Side-chain swaps in a minibinder against an arsenate reductase-like protein

A helical leucine stood out in the binding site of the target, an arsenate reductase-like glutaredoxin family protein. The first two helices of a 66-residue minibinder converged on it, as did the loop between them. Every structure and outcome described here was computed, and none was measured.

Target sequence: MIDLYLSKNSRRNQLLLDFFQNYGIEVSCHSVSEMTKDKLIEMMSYSSDCFEFLSPNLLRFKNRDNLRLTDFIEMILKNPELTIRLPLAVSNKRVYPNLNLEEARALLPRDTKQLIYMAQTHYLYN

Starting binder: SIEELARELRLAFLNLAEEKADRGSPNNINFKLLGRFQKLVKELVASKDPGERARILAKIFAVMSQ

Here is the predicted structure of the unmutated complex.
Amino acid sequence: MIDLYLSKNSRRNQLLLDFFQNYGIEVSCHSVSEMTKDKLIEMMSYSSDCFEFLSPNLLRFKNRDNLRLTDFIEMILKNPELTIRLPLAVSNKRVYPNLNLEEARALLPRDTKQLIYMAQTHYLYN
Amino acid sequence: SIEELARELRLAFLNLAEEKADRGSPNNINFKLLGRFQKLVKELVASKDPGERARILAKIFAVMSQ
């Protein structure tokens, strides 16, 4: 199952949902306004660099010694639509920010990806 | 696995930052300390030598003790 935090781009959201539904992948959709502190901390623990799933505008805070980490977390939670790179997927203790269809293939089970590869290869050589 | 250890260390660090803030501790965790912590955890994951991993882990605990 995939937790998907939706963007404001309805068409992009629907393309991802259709893709996952086509491959039988269960998705739980969330508005990013539902983000909790506990969930944000969980996502930060999954990523080697939390700026991977945060807006590039927040990079100006990197390496500052006059900004507490907890104040930064509260700033994100106040305006998550502006600070989190959406649409964002969380699956298997990994975070997939700004998800596009090409990256969505990485969320498919290994067996499904193998079948797609074999079908594409067979078509090309037959 | 080393990746599970890394995730647990990151969670512990973030929870420590929250606990210090809740208590009003003067030794609050800032972004410079976060950056140092993240660099050490990346080095831990990339290392394949148990002796090196032990030294890196000691540095991580030292950062978390500040």
């Amino acid at each position: 199952m995939i937790d998907l935090y939706l963007s404001k781009n309805s068409r992009r959201n629907q393309l991802l949902l259709d893709f996952f539904q086509n491959y039988g992948i269960e998705v739980s959709c969330h508005s990013v306004s539902e983000m909790t502190k506990d969930k944000l901390i969980e996502m930060m623990s999954y990523s080697s660099d939390c700026f991977e799933f945060l807006s590039p505008n927040l990079l100006r805070f990197k390496n500052r010694d006059n900004l507490r980490l907890t104040d930064f977390i509260e700033m994100i939670l106040k305006n998550p639509e502006l600070t989190i790179r959406l649409p964002l997927a969380v699956s298997n203790k990994r975070v997939y920010p700004n998800l596009n269809l090409e990256e969505a293939r990485a969320l498919l089970p290994r067996d499904t990806k193998q079948l797609i590869y074999m079908a594409q290869t067979h078509y090309l050589y037959n | 696995s080393i990746e599970e250890l890394a995730r647990e260390l990151r969670l512990a660090f973030l929870n420590l930052a929250e606990e210090k803030a809740d208590r009003g501790s003067p030794n609050n965790i800032n972004f410079k300390l976060l950056g140092r912590f993240q660099k050490l955890v990346k080095e831990l994951v990339a290392s394949k030598d148990p002796g090196e991993r032990a030294r890196i882990l000691a540095k991580i605990f030292a950062v978390m003790s500040q």

That leucine was the target's Leu69. Each trial made one swap in the baseline, the best binder so far, and only improvements were carried forward.

The first trial put tyrosine in place of the binder's Arg10, a first-helix residue that lay against the target's Ser45 and Ser47 and hydrogen-bonded to their backbone. The variant was predicted to perform worse than the baseline. It had no reliable bound arrangement, perhaps because a rigid ring could not reach the backbone as arginine did.

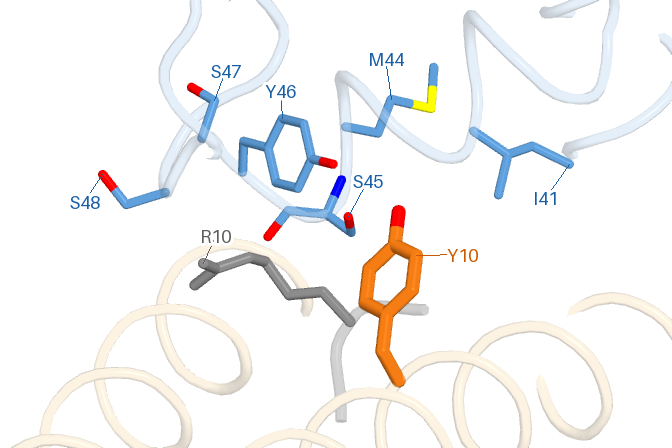
Tyrosine in place of Arg10 near target Ser45 and Ser47, with the old side chain gray, the new one orange and target residues blue. These views use one predicted model apiece and draw its polar contacts as dashes; some don't hold up in repeat predictions, and the text doesn't count them.

Glutamine in place of Arg10 offered the same serines a shorter, neutral hydrogen-bond donor. With this swap, the modelled interaction was undermined. The binder's placement was uncertain, and lost reach or charge may have been responsible.

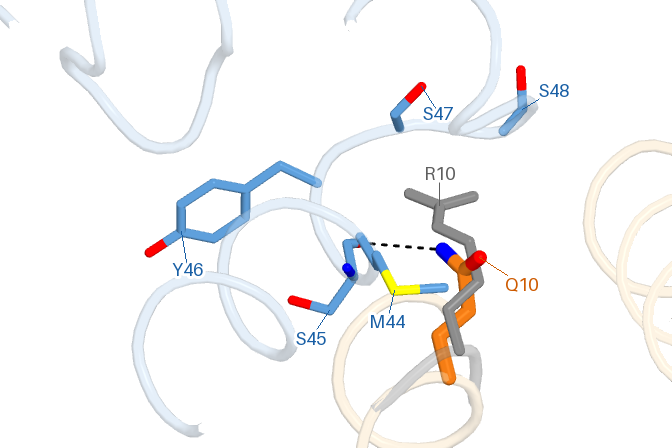
Glutamine in place of Arg10, near target Ser45 and Ser47.

Leucine in place of Arg10 set a hydrocarbon beside those serines. It appeared to impair predicted binding. No dependable contacts emerged, but leucine's side chain had no means of replacing the hydrogen bonds.

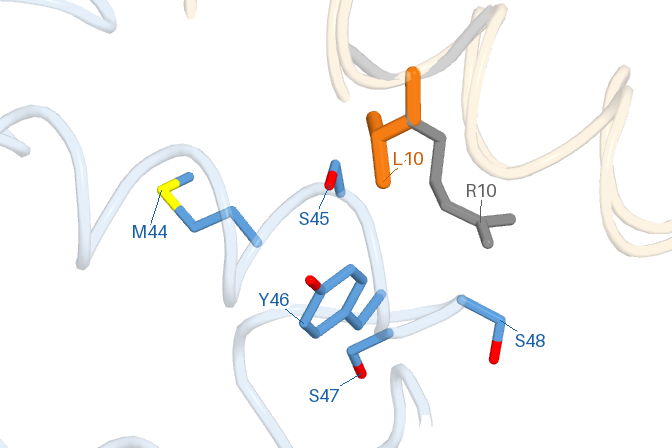
Leucine in place of Arg10, overlaid on the earlier pose near target Ser45 and Ser47.

In the binder's loop, leucine went in place of Asn30, which touched the target's Asp65 and hydrogen-bonded to its backbone. This binder was computed to underperform the baseline. It found no clear position, plausibly for want of the amide's bond.

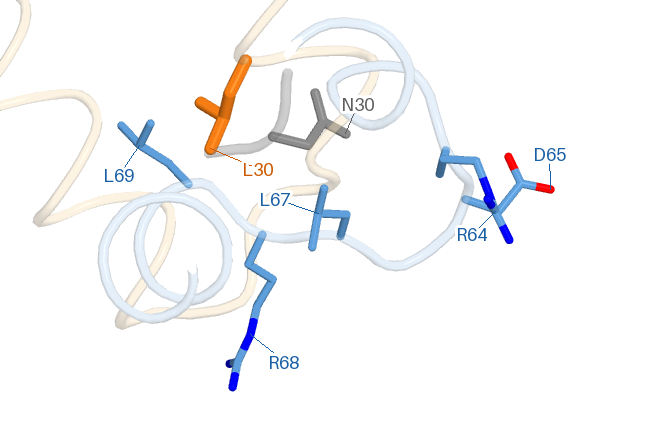
Leucine in place of Asn30, near target Asp65.

Aspartate was tried in place of Phe31, on the binder's second helix. The ring had nestled among the target's Phe51, Phe61, Lys62, Leu67, Leu69 and Phe72, with a backbone hydrogen bond to Leu67. The outcome was a large loss of predicted binding. The complex was poorly defined, probably because burying a charge in this mostly nonpolar pocket was costly.

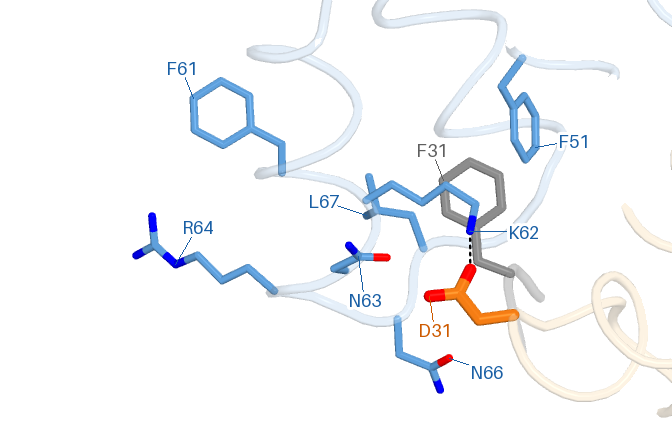
Aspartate in place of Phe31, near target Phe51, Phe61 and Leu67.

Asparagine went in place of the binder's Arg7, which leaned from the first helix onto the target's Tyr46 and the like-charged Lys93. The variant performed worse than the baseline in the prediction. Its placement was unresolved, though arginine's packing may have been worth more than any relief from repulsion.

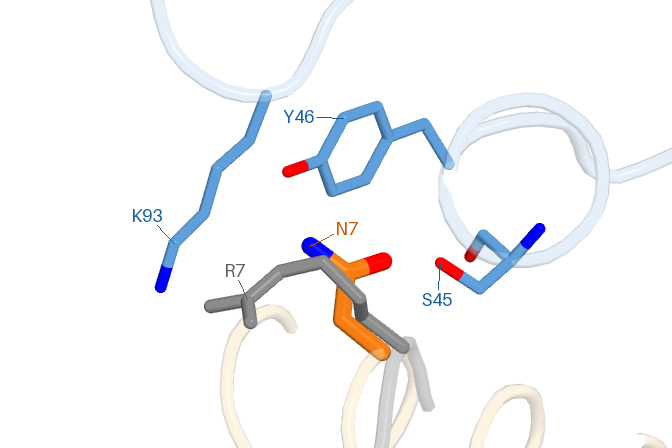
Asparagine in place of Arg7, near target Tyr46 and Lys93.

Glutamine in place of Ala17 enlarged a first-helix residue that rested on the target's Leu69. Once the swap was made, the computed interaction weakened. No trustworthy arrangement resulted, which suggested little room for the longer polar chain.

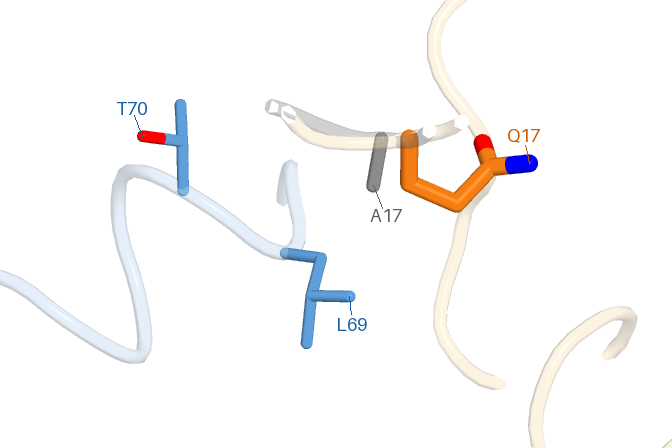
Glutamine in place of Ala17, near target Leu69 and Thr70.

Tryptophan in place of Asn30 brought a large ring to the loop's contact with the target's Asp65. It appeared to impair modelled binding. As with leucine, the docking was uncertain, consistent with a preference for a small polar group.

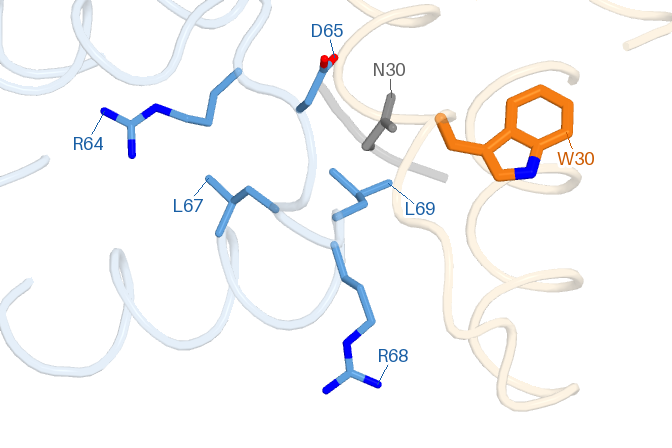
Tryptophan in place of Asn30, near target Asp65 and Arg68.

Serine went in place of Lys42, which reached from the binder's second helix to the target's Ser48. This binder roughly matched the baseline in predicted binding and was not kept. Serine made no lasting contact, so the lysine's contact probably contributed little.

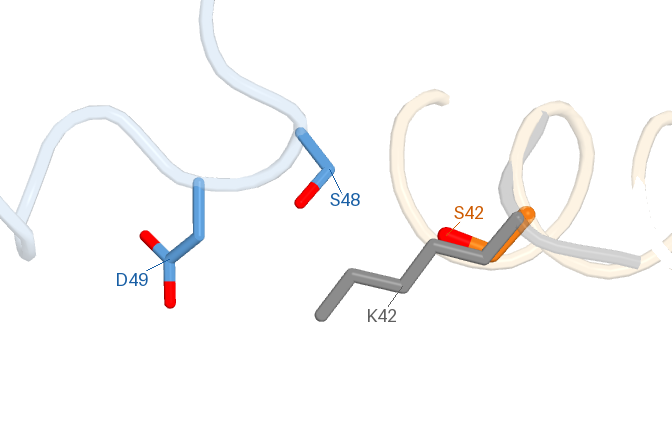
Serine in place of Lys42, near target Ser48 and Asp49.

Valine in place of Ile29 shortened a binder loop residue that met the target's Leu69 through both packing and a backbone hydrogen bond. The outcome was a gain in predicted binding, and valine entered the baseline. Both interactions survived. The binder's Glu18 and Leu34 now reached the target's Thr70 and Phe51, respectively, while its Asn30 lost packing against Asp65 and its Phe31 lost the Phe61 contact and the bond to Leu67. These mixed shifts did not clearly explain the gain.

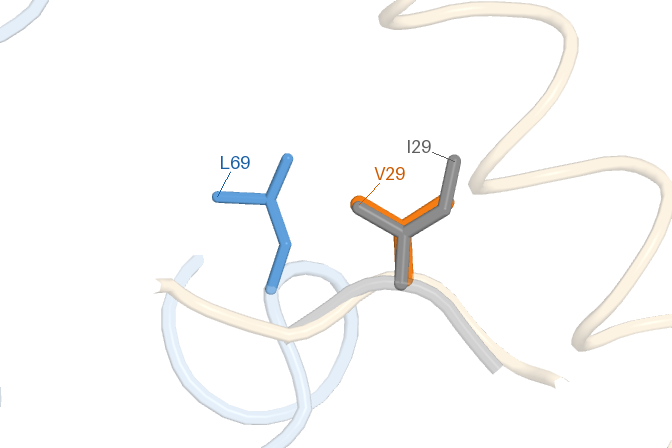
Valine in place of Ile29, near target Leu69.

Next door, proline went in place of Asn28, which lay against the target's Arg68. The variant was predicted to perform far better than the baseline and replaced it. Proline touched the same arginine, so the contacts gave no explanation. Its ring, which restricts backbone rotation, may have held the loop in a shape suited to binding.

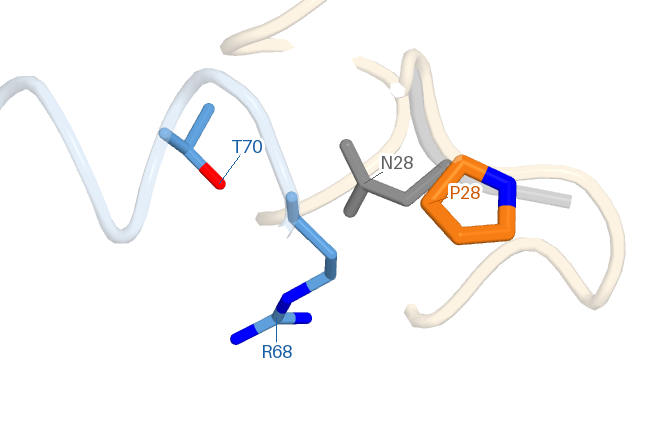
Proline in place of Asn28, near target Arg68 and Thr70.

Alanine was then put in place of the binder's Arg10, which now touched the target's Ser48 as well as Ser45 and Ser47. With this swap, the modelled interaction was severely undermined. No settled complex emerged, presumably because a methyl group could not span the gap to the serines.

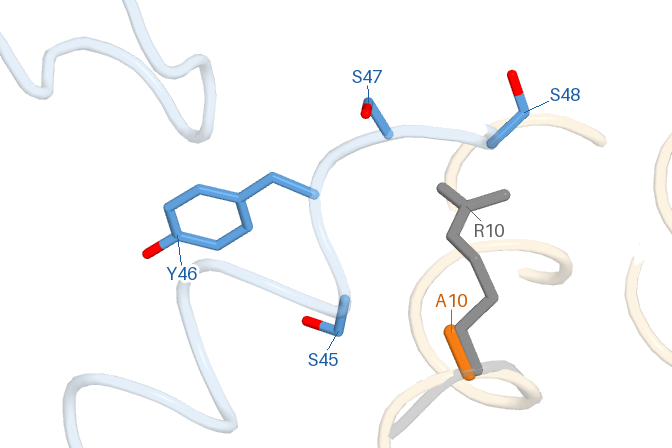
Alanine in place of Arg10, overlaid on the earlier pose near target Ser45, Ser47 and Ser48.

Glutamine in place of Arg10 was retried on this baseline, facing the same serines. It appeared to impair predicted binding greatly. Glutamine kept the hydrogen bonds to the target's Ser45 and Ser47 but packed only against Ser45. The bonds alone therefore seemed insufficient, and arginine's length or charge probably mattered too.

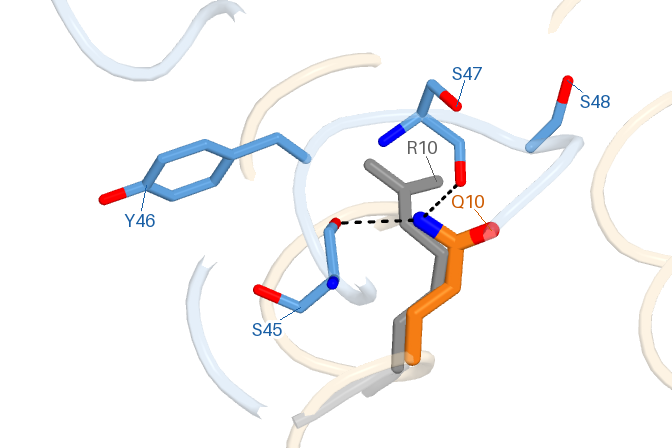
Glutamine in place of Arg10, near target Ser45, Ser47 and Ser48.

Lysine went in place of the binder's Phe31, then surrounded by the target's Phe51, Lys62, Leu67, Leu69 and Phe72. This binder fell far short of the baseline in computed binding. Lysine restored the backbone bond to Leu67 but lost Phe51 and Leu69. The pocket seemed to tolerate neither sign of charge.

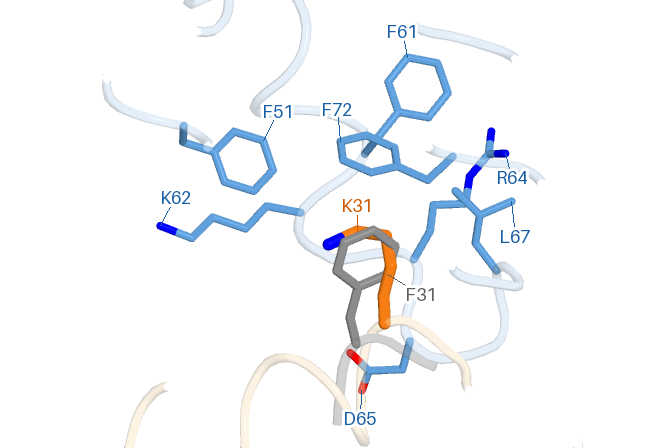
Lysine in place of Phe31, near target Phe51, Lys62, Leu67 and Phe72.

Isoleucine in place of Leu14 moved the branch point of a first-helix side chain seated on the target's Ile41, Met44 and Ser45. The outcome was a loss of predicted binding. Isoleucine missed Ser45, and the binder's Glu18 lost its packing against the target's Lys37 and Ile41. Branching near the backbone may have disturbed the helix's fit, despite contacts regained around the loop.

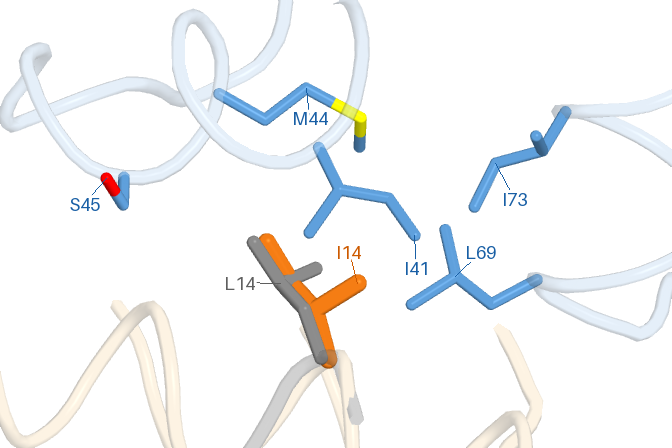
Isoleucine in place of Leu14, near target Ile41, Met44 and Ser45.

Tyrosine in place of Phe31 added a hydroxyl to the binder's ring in the nonpolar pocket. The variant was predicted to perform far worse than the baseline. Tyrosine kept the target's Phe51, Lys62 and Phe72 but lost Leu67 and Leu69, as though the hydroxyl had displaced the ring.

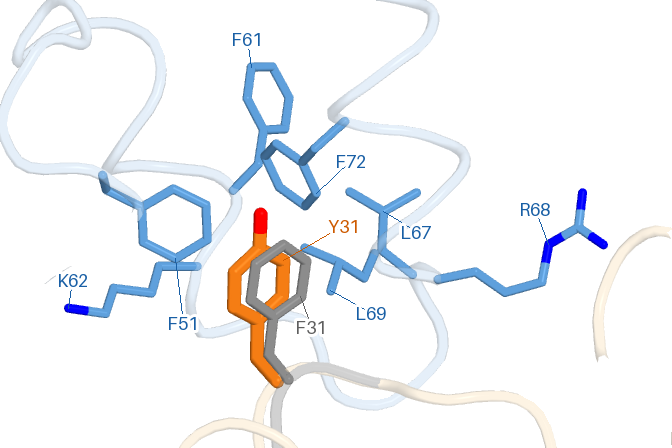
Tyrosine in place of Phe31, near target Phe51, Leu67, Leu69 and Phe72.

Leucine went in place of Glu18, a first-helix residue that touched the target's Lys37, Ile41 and Thr70 and formed a salt bridge with the lysine. Once the swap was made, the modelled interaction was strengthened, and leucine joined the baseline. It lay against Lys37 and Ile41, the binder's Leu11 also reached Ile41, and its Asn30 bonded again to the target's Asp65. Nonpolar cover for Ile41 was probably worth more than a salt bridge competing with water.

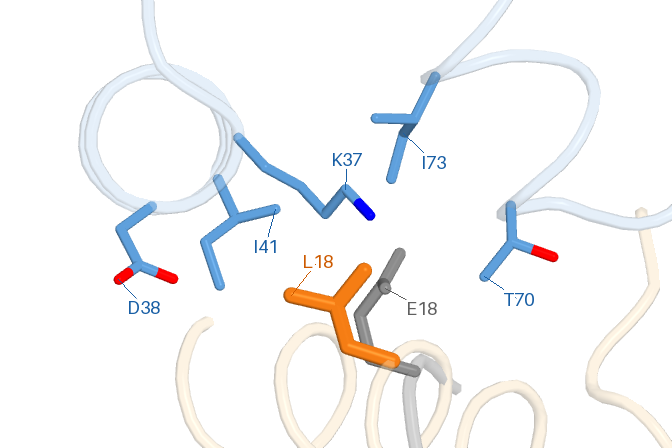
Leucine in place of Glu18, near target Lys37 and Ile41.

Tyrosine in place of Phe31 was repeated on this baseline, where phenylalanine also touched the target's Phe61 and Asp65 and made backbone bonds to Asp65 and Leu67. It again appeared to impair predicted binding severely. Tyrosine retained only Phe51 and Lys62, and the binder's Asn30 lost its hold on Asp65. New contacts farther along the second helix apparently could not compensate.

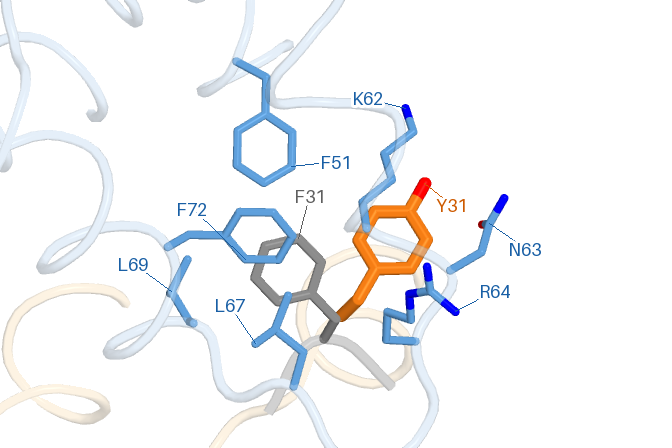
Tyrosine in place of Phe31, near target Phe51, Lys62 and Leu67.

Methionine in place of Phe31 offered the same pocket a flexible nonpolar chain. This binder outperformed the baseline in predicted binding and was kept. Methionine touched the target's Phe51, Arg64, Leu67, Leu69 and Phe72, with backbone bonds to Arg64 and Leu67. The binder's Lys32 gained a backbone bond to Arg64 and its Leu34 reached Leu69, although the first helix shed some contacts. Flexibility may have let methionine fill the pocket while the two backbones paired more closely.

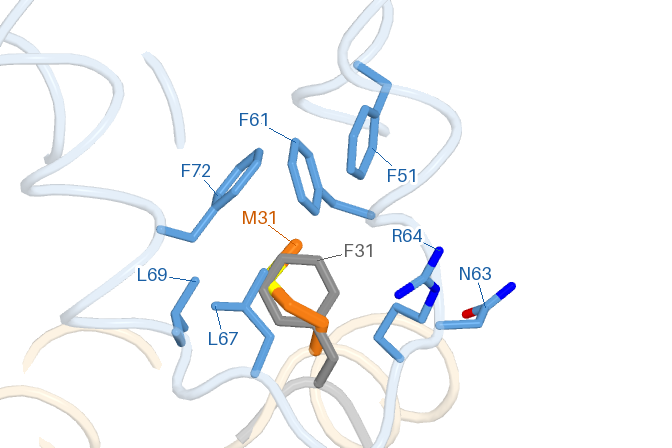
Methionine in place of Phe31, near target Phe51, Leu67, Leu69 and Phe72.

The best design overall carried Leu18, Pro28, Val29 and Met31. It was predicted to bind far better than the starting binder, with a confidently modelled interface.

Final binder: SIEELARELRLAFLNLALEKADRGSPNPVNMKLLGRFQKLVKELVASKDPGERARILAKIFAVMSQ

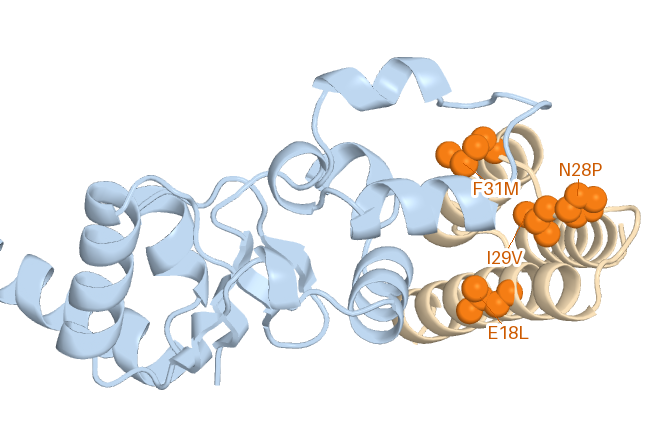
The whole final complex, with the target pale blue, the binder pale orange and side chains that differ from the start as orange spheres.

Along the binder's first helix, the predictions favored arginine at position 10 against the target's serines, arginine at 7, a small alanine at 17, and leucines at 14 and 18 over the target's Ile41. In the loop they favored proline at 28, valine at 29 and asparagine at 30, while position 42 seemed to matter little. Position 31 called for a nonpolar side chain in the pocket beside the target's Leu69, with methionine ahead of phenylalanine. The predictions disfavored isoleucine at 14, glutamine at 17 and bulky nonpolar groups at 30, and weighed most heavily against replacing Arg10 or placing a charge or a tyrosine hydroxyl at 31.